# A nanobody against tRNA pseudouridine synthase C

The nanobody covered a patch of tRNA pseudouridine synthase C formed by a β-strand, the loop that follows it and the ends of nearby helices. This surface offered backbone groups for hydrogen bonding, several nonpolar side chains and a glutamate. All structures and binding effects here were model predictions, and experiments might show otherwise.

Target sequence: MLEILYQDEWLVAVNKPSGWLVHRSWLDRDEKVVVMQTVRDQIGQHVFTAHRLDRPTSGVLLMGLSSEAGRLLAQQFEQHQIQKRYHAIVRGWLMEEAVLDYPLVEELDKIADKFAREDKGPQPAVTHYRGLATVEMPVATGRYPTTRYGLVELEPKTGRKHQLRRHLAHLRHPIIGDSKHGDLRQNRSGAEHFGLQRLMLHASQLSLTHPFTGEPLTIHAGLDDTWMQALSQFGWRGLLPENERVEFSAPSGQDGEISS

Starting nanobody: QVQLQESGGGLVQAGGSLRLSCTTSGRISENYMISWFRQAPGEEREFVGAILLINDKTYYADSVKGRFTISRDNAKNTFYLQMNSLKTEDTAVYYCAAKNIVYIPGFRETYYYWGQGTQVTVSS

Predicted starting complex, target first:
């Protein structure tokens, strides 16, 4: 069952788990864990896409309850009228606040390769980012005697494929758990030592003008157990107050009993 | 400022045990890590193990896993390194150290505070 974050007569938002597809393509037709099908079955009516999250990304997914609602939302996303906020755990210490304006070349899937234009160049991609906290853990990784992570707030101003993942990799602060754009040694270490067994990227908040009522709408997505364990063990509790689960308690490490 | 003092070093035969103590100058923030390091003559300082105060999770170098255990007594502001099955290669000066492992912009920089060290000698 999917957590419903918001629902009215026009819109529904869910907290997408990491590893779930948003919708099935012909390439993914054997997949059984699909957000749109699950929401449809759960609420008893069709849902319509307005935007996507990458399969390994978690967080707010907003959908229409009619084709017109989906279209209006999609227009708001396309026209950059929706404020998006993500959180990530990255390799190393990213402590500044800045704007990365770095164009990205479109990545094609297997079917699109047959129909892609050969001369398509980089496309505009803009991400605002801000370091929130860092940690240094006493675990060697590669040639480094310790492991350094950063907690980063991200606001993409465009919506290119894998934009946040590619932008953070470009900054040489790849997101932990990113199998495609990340650092595989750091990913293995993070999974083994700190329980970071997924892409540590979460779509924490969407803010928009409701397309039917005209009222401001802000939707928050809560963090899963992997995220809450990370915040607890790295001393970052309280930094994401709209997304943390208040009752979550990380297991004590006294006498060596630590849940991962 | 954190002040640290080690005690409990001495001479022990191979296969024996020792418990080192590290007393801090007062209660330290849960954002700190208490670490043990060691240094043999002519060698670089080597990480031994650490305890994170936020959750008591412990970490150990491969050379000491299964033989050494770190614990704490909050009432006494004291951290322990229990060393079992000691080997001659464990001979070194042992240091405890404290470091704030969390940085939030606008807060103080993190660096290690060091004790003076205590000698452990393991004879064959």
């Amino acid at each position: 069952m999917l957590e419903i974050l918001y629902q009215d007569e026009w819109l529904v938002a869910v907290n997408k788990p990491s590893g779930w597809l948003v919708h099935r393509s012909w390439l993914d037709r054997d997949e059984k864990v699909v957000v749109m099908q699950t929401v449809r079955d759960q609420i008893g009516q069709h849902v319509f896409t307005a935007h996507r999250l990458d399969r390994p990304t978690s967080g707010v997914l907003l959908m229409g309850l009619s084709s017109e609602a989906g279209r209006l939302l999609a227009q708001q996303f396309e026209q950059h009228q929706i404020q998006k906020r993500y959180h990530a755990i990255v390799r190393g210490w990213l402590m500044e606040e800045a704007v990365l304006d770095y164009p990205l070349v479109e990545e094609l899937d297997k079917i699109a390769d047959k129909f892609a234009r050969e001369d398509k160049g980089p496309q505009p991609a803009v991400t605002h980012y801000r370091g929130l906290a860092t940690v240094e853990m006493p675990v060697a990784t590669g040639r480094y005697p310790t492991t350094r992570y950063g907690l980063v707030e991200l606001e993409p101003k465009t919506g290119r494929k894998h934009q946040l993942r590619r932008h953070l990799a470009h900054l040489r602060h790849p997101i932990i758990g990113d199998s495609k754009h990340g650092d595989l040694r750091q990913n293995r270490s993070g999974a083994e030592h700190f329980g970071l067994q997924r892409l540590m990227l979460h779509a924490s908040q969407l803010s928009l003008t409701h397309p039917f009522t005209g009222e401001p709408l802000t939707i928050h997505a809560g963090l899963d157990d992997t995220w809450m364990q990370a915040l607890s063990q790295f001393g970052w509790r309280g930094l994401l107050p709209e997304n943390e689960r208040v009752e979550f308690s990380a297991p004590s490490g006294q006498d060596g009993e630590i849940s991962s | 400022q954190v002040q640290l003092q080690e005690s409990g070093g001495g001479l022990v035969q191979a296969g024996g045990s020792l418990r080192l103590s590290c007393t801090t100058s007062g209660r330290i923030s849960e954002n700190y890590m208490i670490s043990w390091f060691r240094q043999a003559p002519g060698e670089e300082r080597e990480f031994v193990g650490a305890i994170l105060l936020i959750n008591d999770k412990t970490y150990y170098a491969d050379s000491v896993k299964g033989r050494f255990t770190i614990s704490r007594d909050n009432a006494k502001n004291t951290f322990y390194l229990q060393m079992n099955s000691l080997k001659t290669e464990d001979t070194a000066v042992y240091y405890c150290a404290a470091k704030n492992i969390v940085y939030i912009p606008g807060f103080r920089e993190t660096y290690y505070y060091w004790g003076q060290g205590t000698q452990v000698t393991v004879s064959s």

Residues are numbered sequentially, without an antibody scheme. The nanobody's third binding loop, CDR3, ran along the target strand from Leu132 to Met137, while side chains from CDR1 and CDR2 gathered around target Pro138. Each design was compared with its parent sequence, the best up to that point.

## 1. Leucine at 55

Leucine was put in place of Asn55, a CDR2 residue that grazed target Gln233 and Ser252. Predicted affinity was lower, and asparagine stayed. The variant could not be placed reliably on the target, leaving no contacts to explain the loss.

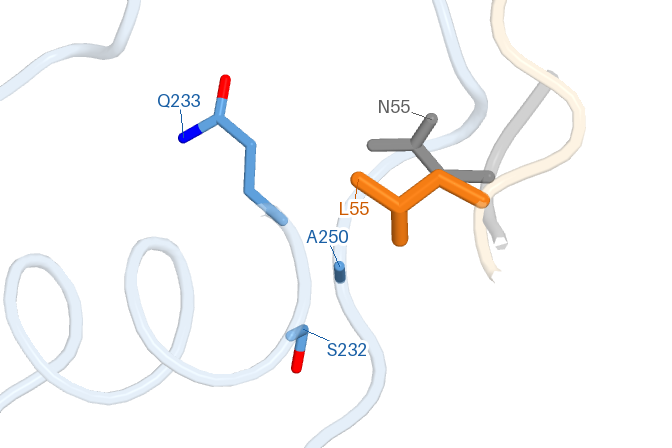
Leucine (orange) in place of Asn55 (gray), with target Ser232, Gln233 and Ala250 (blue). These views use one predicted model apiece and draw its polar contacts as dashes; only those that persist from model to model count as bonds in the text.

## 2. Proline at 101

In CDR3, Ile101 lay against target Val135 and shared a backbone hydrogen bond with target Glu136. Proline in its place ranked worse and was dropped. No dependable binding geometry emerged. Proline restricts the backbone and lacks an amide hydrogen, which may have hindered pairing with the target strand.

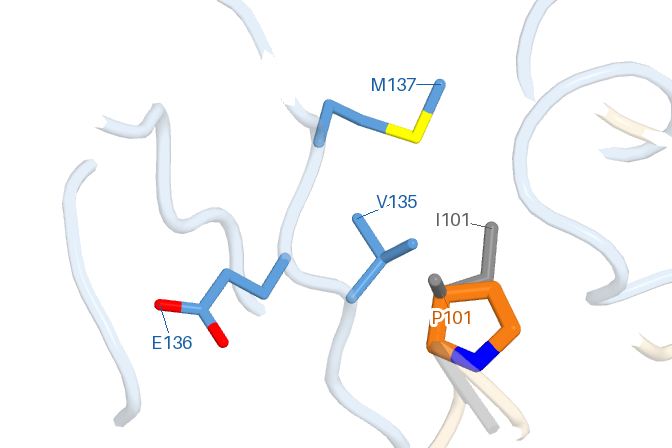
Proline in place of Ile101, with target Val135, Glu136 and Met137.

## 3. Arginine at 101

Arginine went in place of the same Ile101, beside target Val135 and Glu136. The predicted gain was large, and this became the parent sequence. The nanobody shifted, with Arg101 keeping the backbone bond to Glu136, resting against target Met137 and hydrogen bonding to the backbone of target Gln233. Arginine probably suited the site because its long stem could cover nonpolar surface while its tip reached a carbonyl at a helix end.

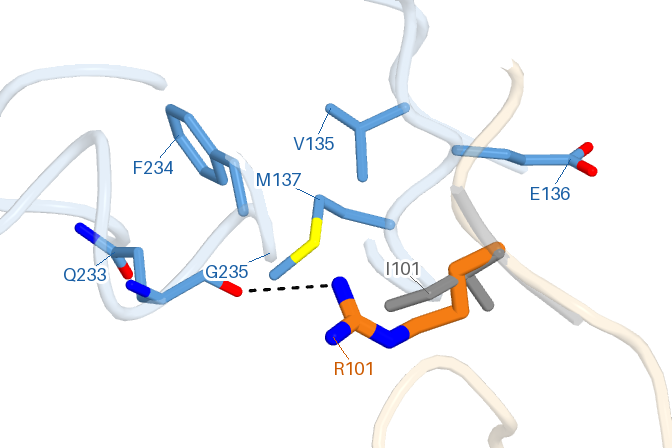
Arginine in place of Ile101, with target Val135 to Met137 and Gln233 to Gly235.

## 4. Arginine at 99, serine at 101

This design had arginine in place of Lys99, the salt-bridge partner of target Glu136, and serine in place of Arg101, which touched target Glu136, Met137 and Gln233. It ranked far worse, and neither swap was kept. No reliable complex was modelled. Serine was probably too short to span strand and helix, but the swaps' effects could not be separated.

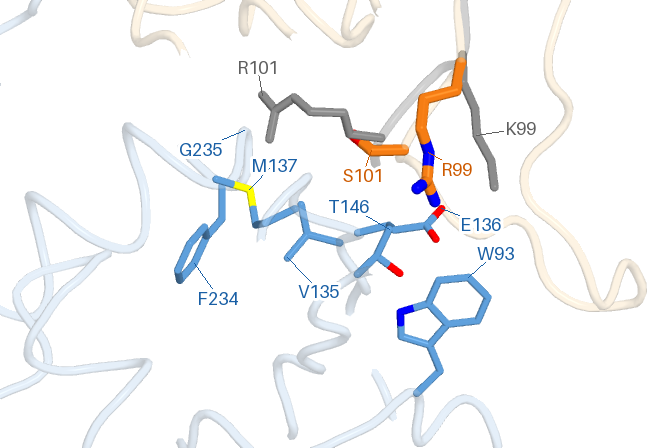
Arg99 and Ser101 overlaid on the parent's pose, with target Val135, Glu136, Met137 and Phe234.

## 5. Glycine at 103

Tyr103 in CDR3 leaned on target Met95 and paired its backbone with that of target Thr134. Glycine in its place was predicted to impair binding severely and was discarded. The bound arrangement was uncertain, though glycine's flexibility may have loosened the segment lying along the target strand.

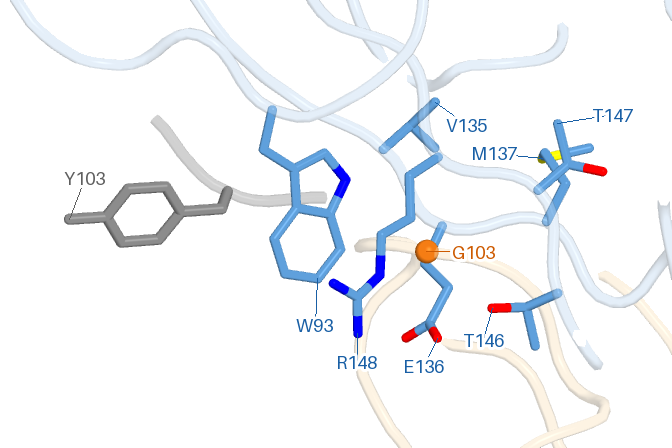
Glycine in place of Tyr103, overlaid on the parent's pose, with target Trp93 and Val135 to Met137.

## 6. Glutamine at 54, histidine at 102

Glutamine went in place of Ile54, which skimmed target Ser232, Gln233 and Gly235, and histidine in place of Val102, which sat against Gly235. The pair was computed to be highly unfavorable, so the parent sequence stood. Histidine may have been too bulky so near the target backbone, but with two swaps and no trustworthy structure, the cause remained open.

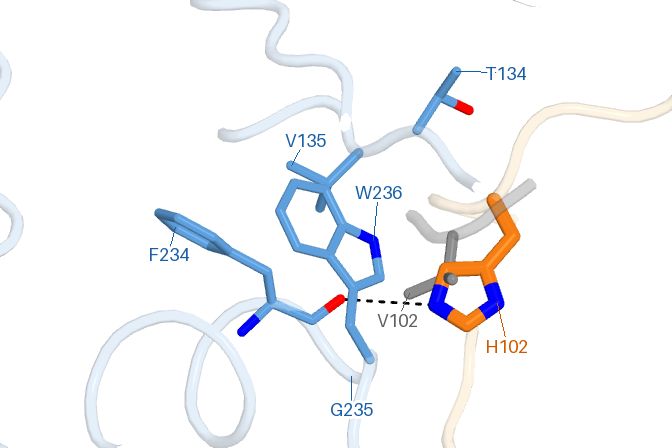
Histidine in place of Val102, with target Thr134, Val135 and Phe234 to Trp236.

## 7. Arginine at 103

Arginine was put in place of Tyr103, the neighbor of target Met95 and Thr134. Predicted affinity was much higher, and the swap was carried forward. Arg103 held the backbone bond to Thr134, while the nanobody's Pro105 took over the contact with Met95 in this model. A long, flexible side chain may have let the loop settle better, although the contacts did not account for so large a gain.

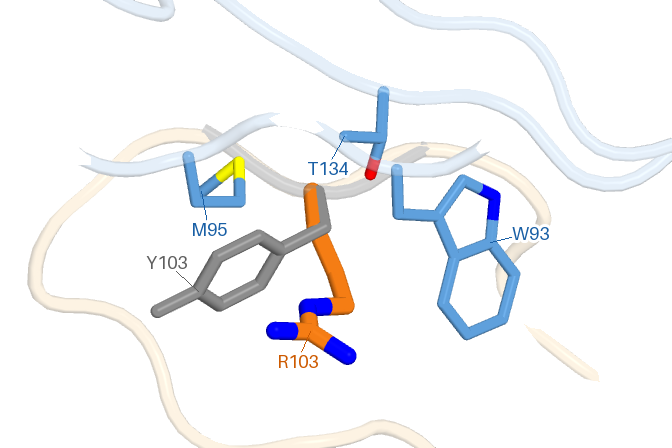
Arginine in place of Tyr103, with target Trp93, Met95 and Thr134.

## 8. Asparagine at 29

Ser29 in CDR1 had no lasting contact with the target. With asparagine in its place, predicted affinity was essentially unchanged, and serine was retained. Asparagine also stayed clear of the target, which probably explained the indifference.

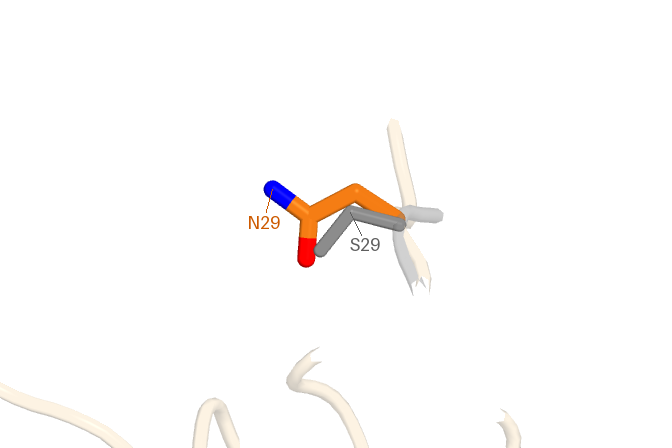
Asparagine in place of Ser29, with no target residue near enough to draw.

## 9. Threonine at 102

Threonine went in place of Val102, which in this parent sequence brushed target Thr134, Val135 and Phe234 to Trp236. The result was a predicted loss, and valine stayed. Thr102 formed a hydrogen bond to the backbone of Phe234, and the nanobody moved. The two side chains are similar in shape, so the new bond may not have repaid the cost of stripping water from a hydroxyl.

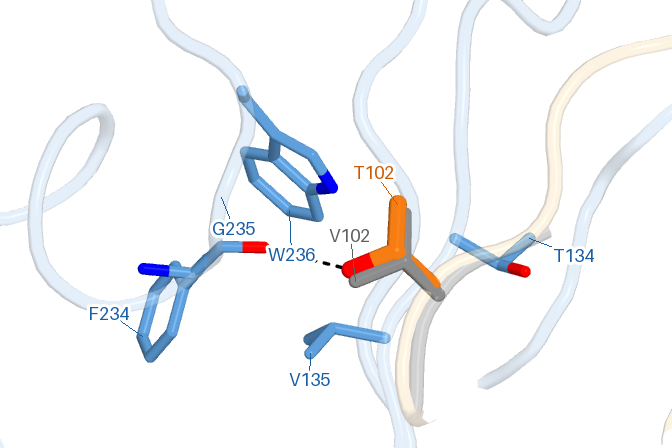
Threonine in place of Val102, with target Thr134, Val135 and Phe234 to Trp236.

## 10. Tyrosine at 101

Arg101 linked Glu136 and Met137 on the target strand to Gln233 on the target helix. Tyrosine in its place ranked far worse and was not adopted. Tyr101 kept the Glu136 bond and lay against target Val135, Met137 and Phe234, but made no bond to Gln233. Aromatic packing apparently could not replace that polar link.

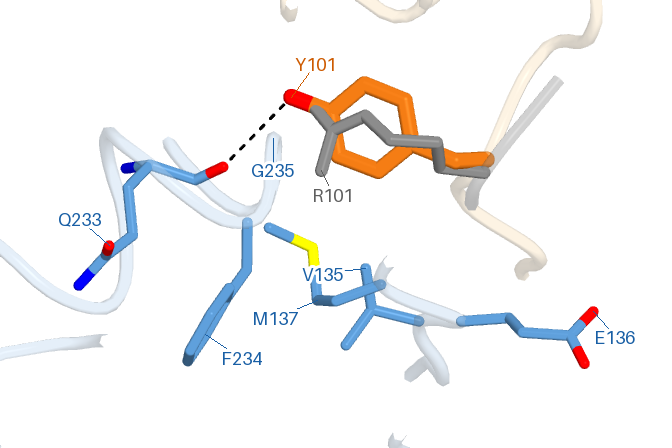
Tyrosine in place of Arg101, with target Val135 to Met137 and Gln233 to Gly235.

## 11. Valine at 52, asparagine at 101

Valine was put in place of Leu52, a CDR2 contact of target Pro138, and asparagine in place of the bridging Arg101. Together they were computed to be unfavorable and were set aside. Val52 touched target Met137 and Pro138, and the nanobody's Ile54 closed on target Gln233. Asn101 kept its backbone pairing and bonded further to the backbone of target Glu136, but lacked arginine's contacts with Met137 and Gln233. Its shorter reach was a plausible cause, though valine may have contributed.

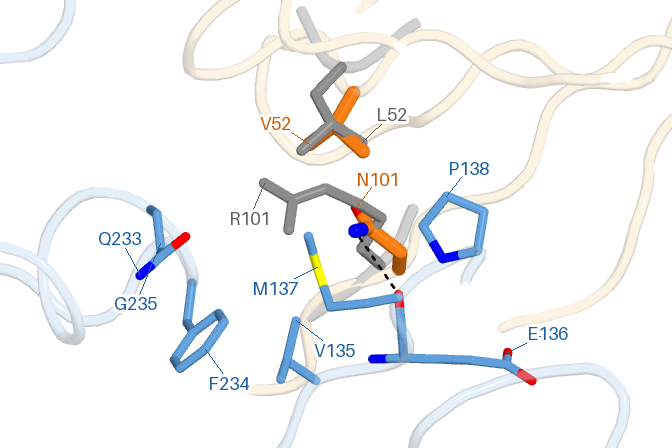
Val52 and Asn101 in place of leucine and arginine, with target Val135 to Pro138 and Gln233.

## 12. Phenylalanine at 54, isoleucine at 101

This design put phenylalanine in place of Ile54, in loose contact around target Gln233, and isoleucine in place of Arg101, which bonded to that residue. Predicted affinity was lower, and the parent sequence remained. Phe54 covered target Gln233 to Gly235, while Ile101 kept only the backbone bond to target Glu136. The nanobody shifted, and its Lys57 lost a hydrogen bond to the backbone of target His193. The added packing seemingly did not offset the lost bonds.

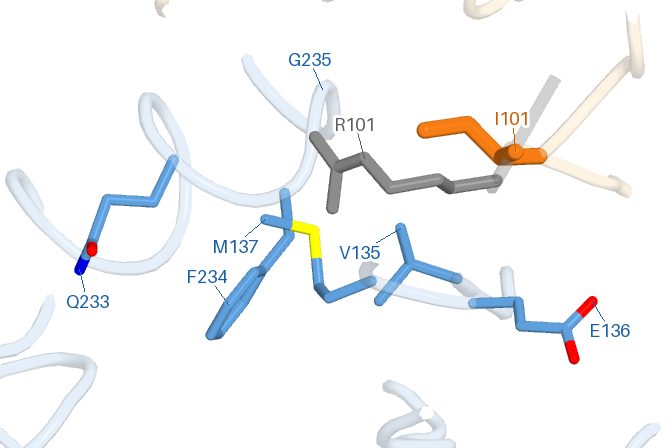
Isoleucine in place of Arg101, with target Val135 to Met137 and Gln233 to Gly235.

## 13. Valine at 59

Tyr59 in CDR2 lay across target Pro138 and Val139. Valine in its place brought a large predicted loss, so tyrosine was kept. Val59 reached only Pro138, and the nanobody changed position. A short, branched side chain probably could not cover this target loop as a flat ring did.

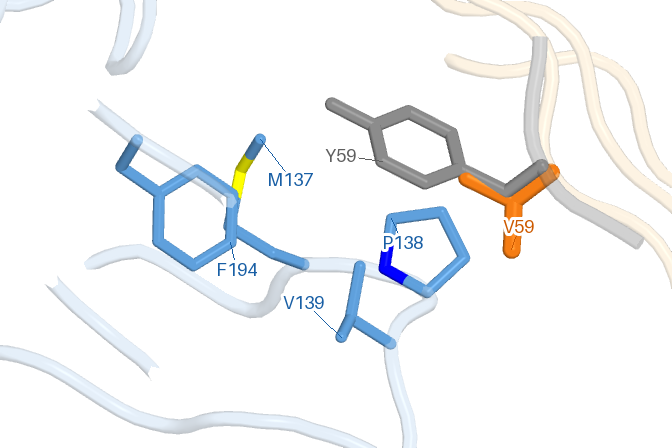
Valine in place of Tyr59, with target Met137 to Val139 and Phe194.

## 14. Proline at 101

Proline went in place of Arg101, the partner of target Glu136, Met137 and Gln233. The design ranked far worse and was dropped. Pro101 touched target Val135 and retained a backbone bond to Glu136, but lost the other two partners. Elsewhere, the nanobody's Tyr59 met target Met137 and its Val102 met target Trp236, while its Leu52 left target Pro138. The missing link to the helix and a stiffer backbone may both have mattered.

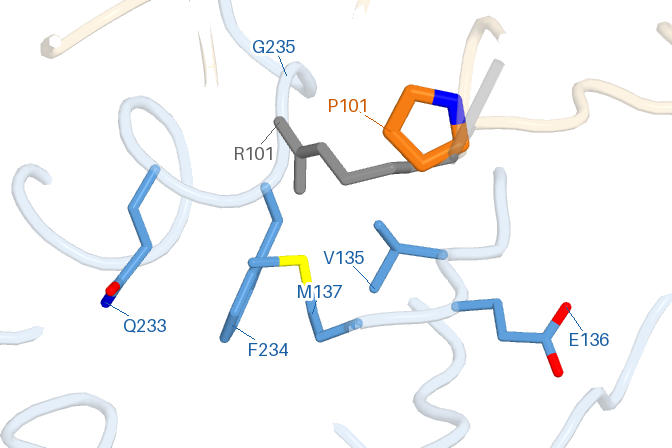
Proline in place of Arg101, with target Val135 to Met137 and Gln233 to Gly235.

## 15. Glycine at 55, aspartate at 59

Glycine was put in place of Asn55, which just reached target Gln233, and aspartate in place of Tyr59, over target Pro138 and Val139. The swaps were predicted to impair binding greatly, and neither was retained. No convincing bound structure emerged. A small, charged group would be expected to suit that nonpolar patch poorly, though its effect was not isolated.

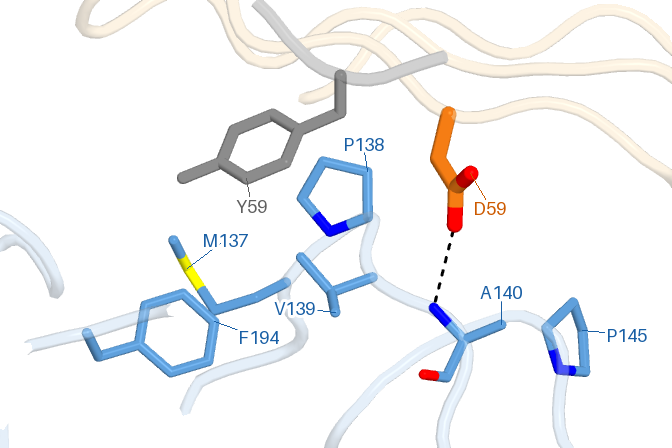
Aspartate in place of Tyr59, with target Met137 to Ala140, Pro145 and Phe194.

## 16. Glutamine at 107, proline at 108

Glutamine went in place of Phe107 and proline in place of Arg108, two CDR3 residues without persistent target contacts. The pair was predicted to improve binding and entered the parent sequence. Neither new residue engaged the target steadily, but the nanobody's Ile104 now rested on target Ala133. The benefit may have come through the shape of the loop, and could not be assigned to either swap alone.

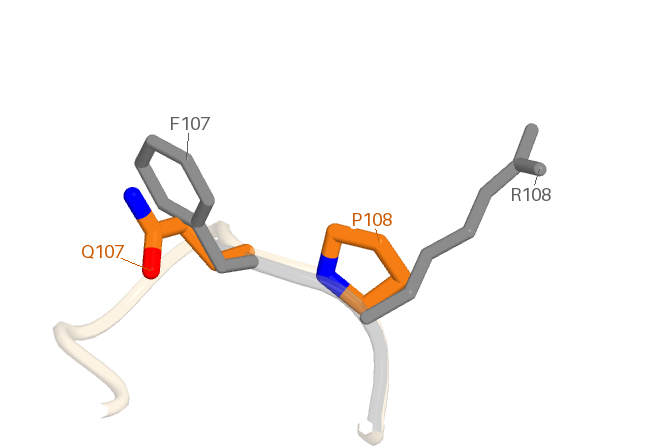
Glutamine and proline in place of Phe107 and Arg108, with no target residue near enough to draw.

## 17. Histidine at 59

Histidine was put in place of Tyr59, whose ring covered target Pro138 and Val139. The design ranked about the same, and tyrosine stayed. His59 preserved both contacts, although the nanobody's Lys57 lost touch with target Gly253. Set beside the valine result, this suggested that a flat ring mattered more than the tyrosine hydroxyl.

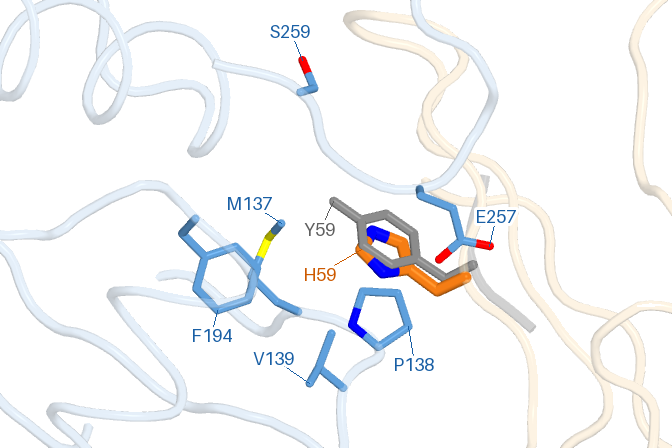
Histidine in place of Tyr59, with target Met137 to Val139, Phe194, Glu257 and Ser259.

## The resulting design and the target's preferences

Design 16 was the best overall, with a predicted affinity far higher than that of the starting nanobody. It carried arginine in place of both Ile101 and Tyr103, glutamine in place of Phe107 and proline in place of Arg108, and its interface was modelled with confidence.

Final sequence: QVQLQESGGGLVQAGGSLRLSCTTSGRISENYMISWFRQAPGEEREFVGAILLINDKTYYADSVKGRFTISRDNAKNTFYLQMNSLKTEDTAVYYCAAKNRVRIPGQPETYYYWGQGTQVTVSS

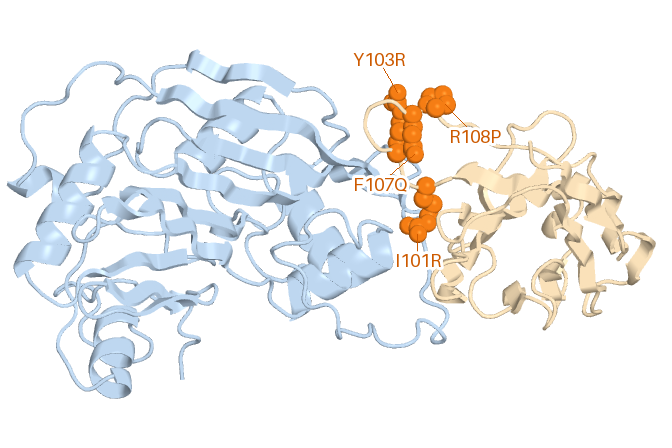
The final complex, with the target pale blue, the nanobody pale orange and the side chains that differ from the start as orange spheres.

The predictions favored a CDR3 that paired its backbone with target Thr134 and Glu136, with the binder's Lys99 forming a salt bridge to the latter. Binder position 101 did best with arginine, long enough to lie on target Met137 and donate a hydrogen bond to the backbone of target Gln233. Arginine was also preferred at binder position 103, where it touched target Met95 in the final model, and small, nonpolar valine at 102. The binder's Gln107 and Pro108 were favored as a pair.

Around target Pro138, the best design placed a nonpolar cluster of its own Met33, Phe47, Ala50 and Leu52. The predictions favored completing it with a flat ring at 59, either tyrosine or histidine, that also reached target Val139.

In the binder, the predictions argued against proline or tyrosine at 101, threonine at 102, glycine at 103, valine at 59 and leucine at 55. Added packing or a new hydrogen bond did not ensure a predicted gain, and every design that gave up Arg101 ranked below its parent sequence.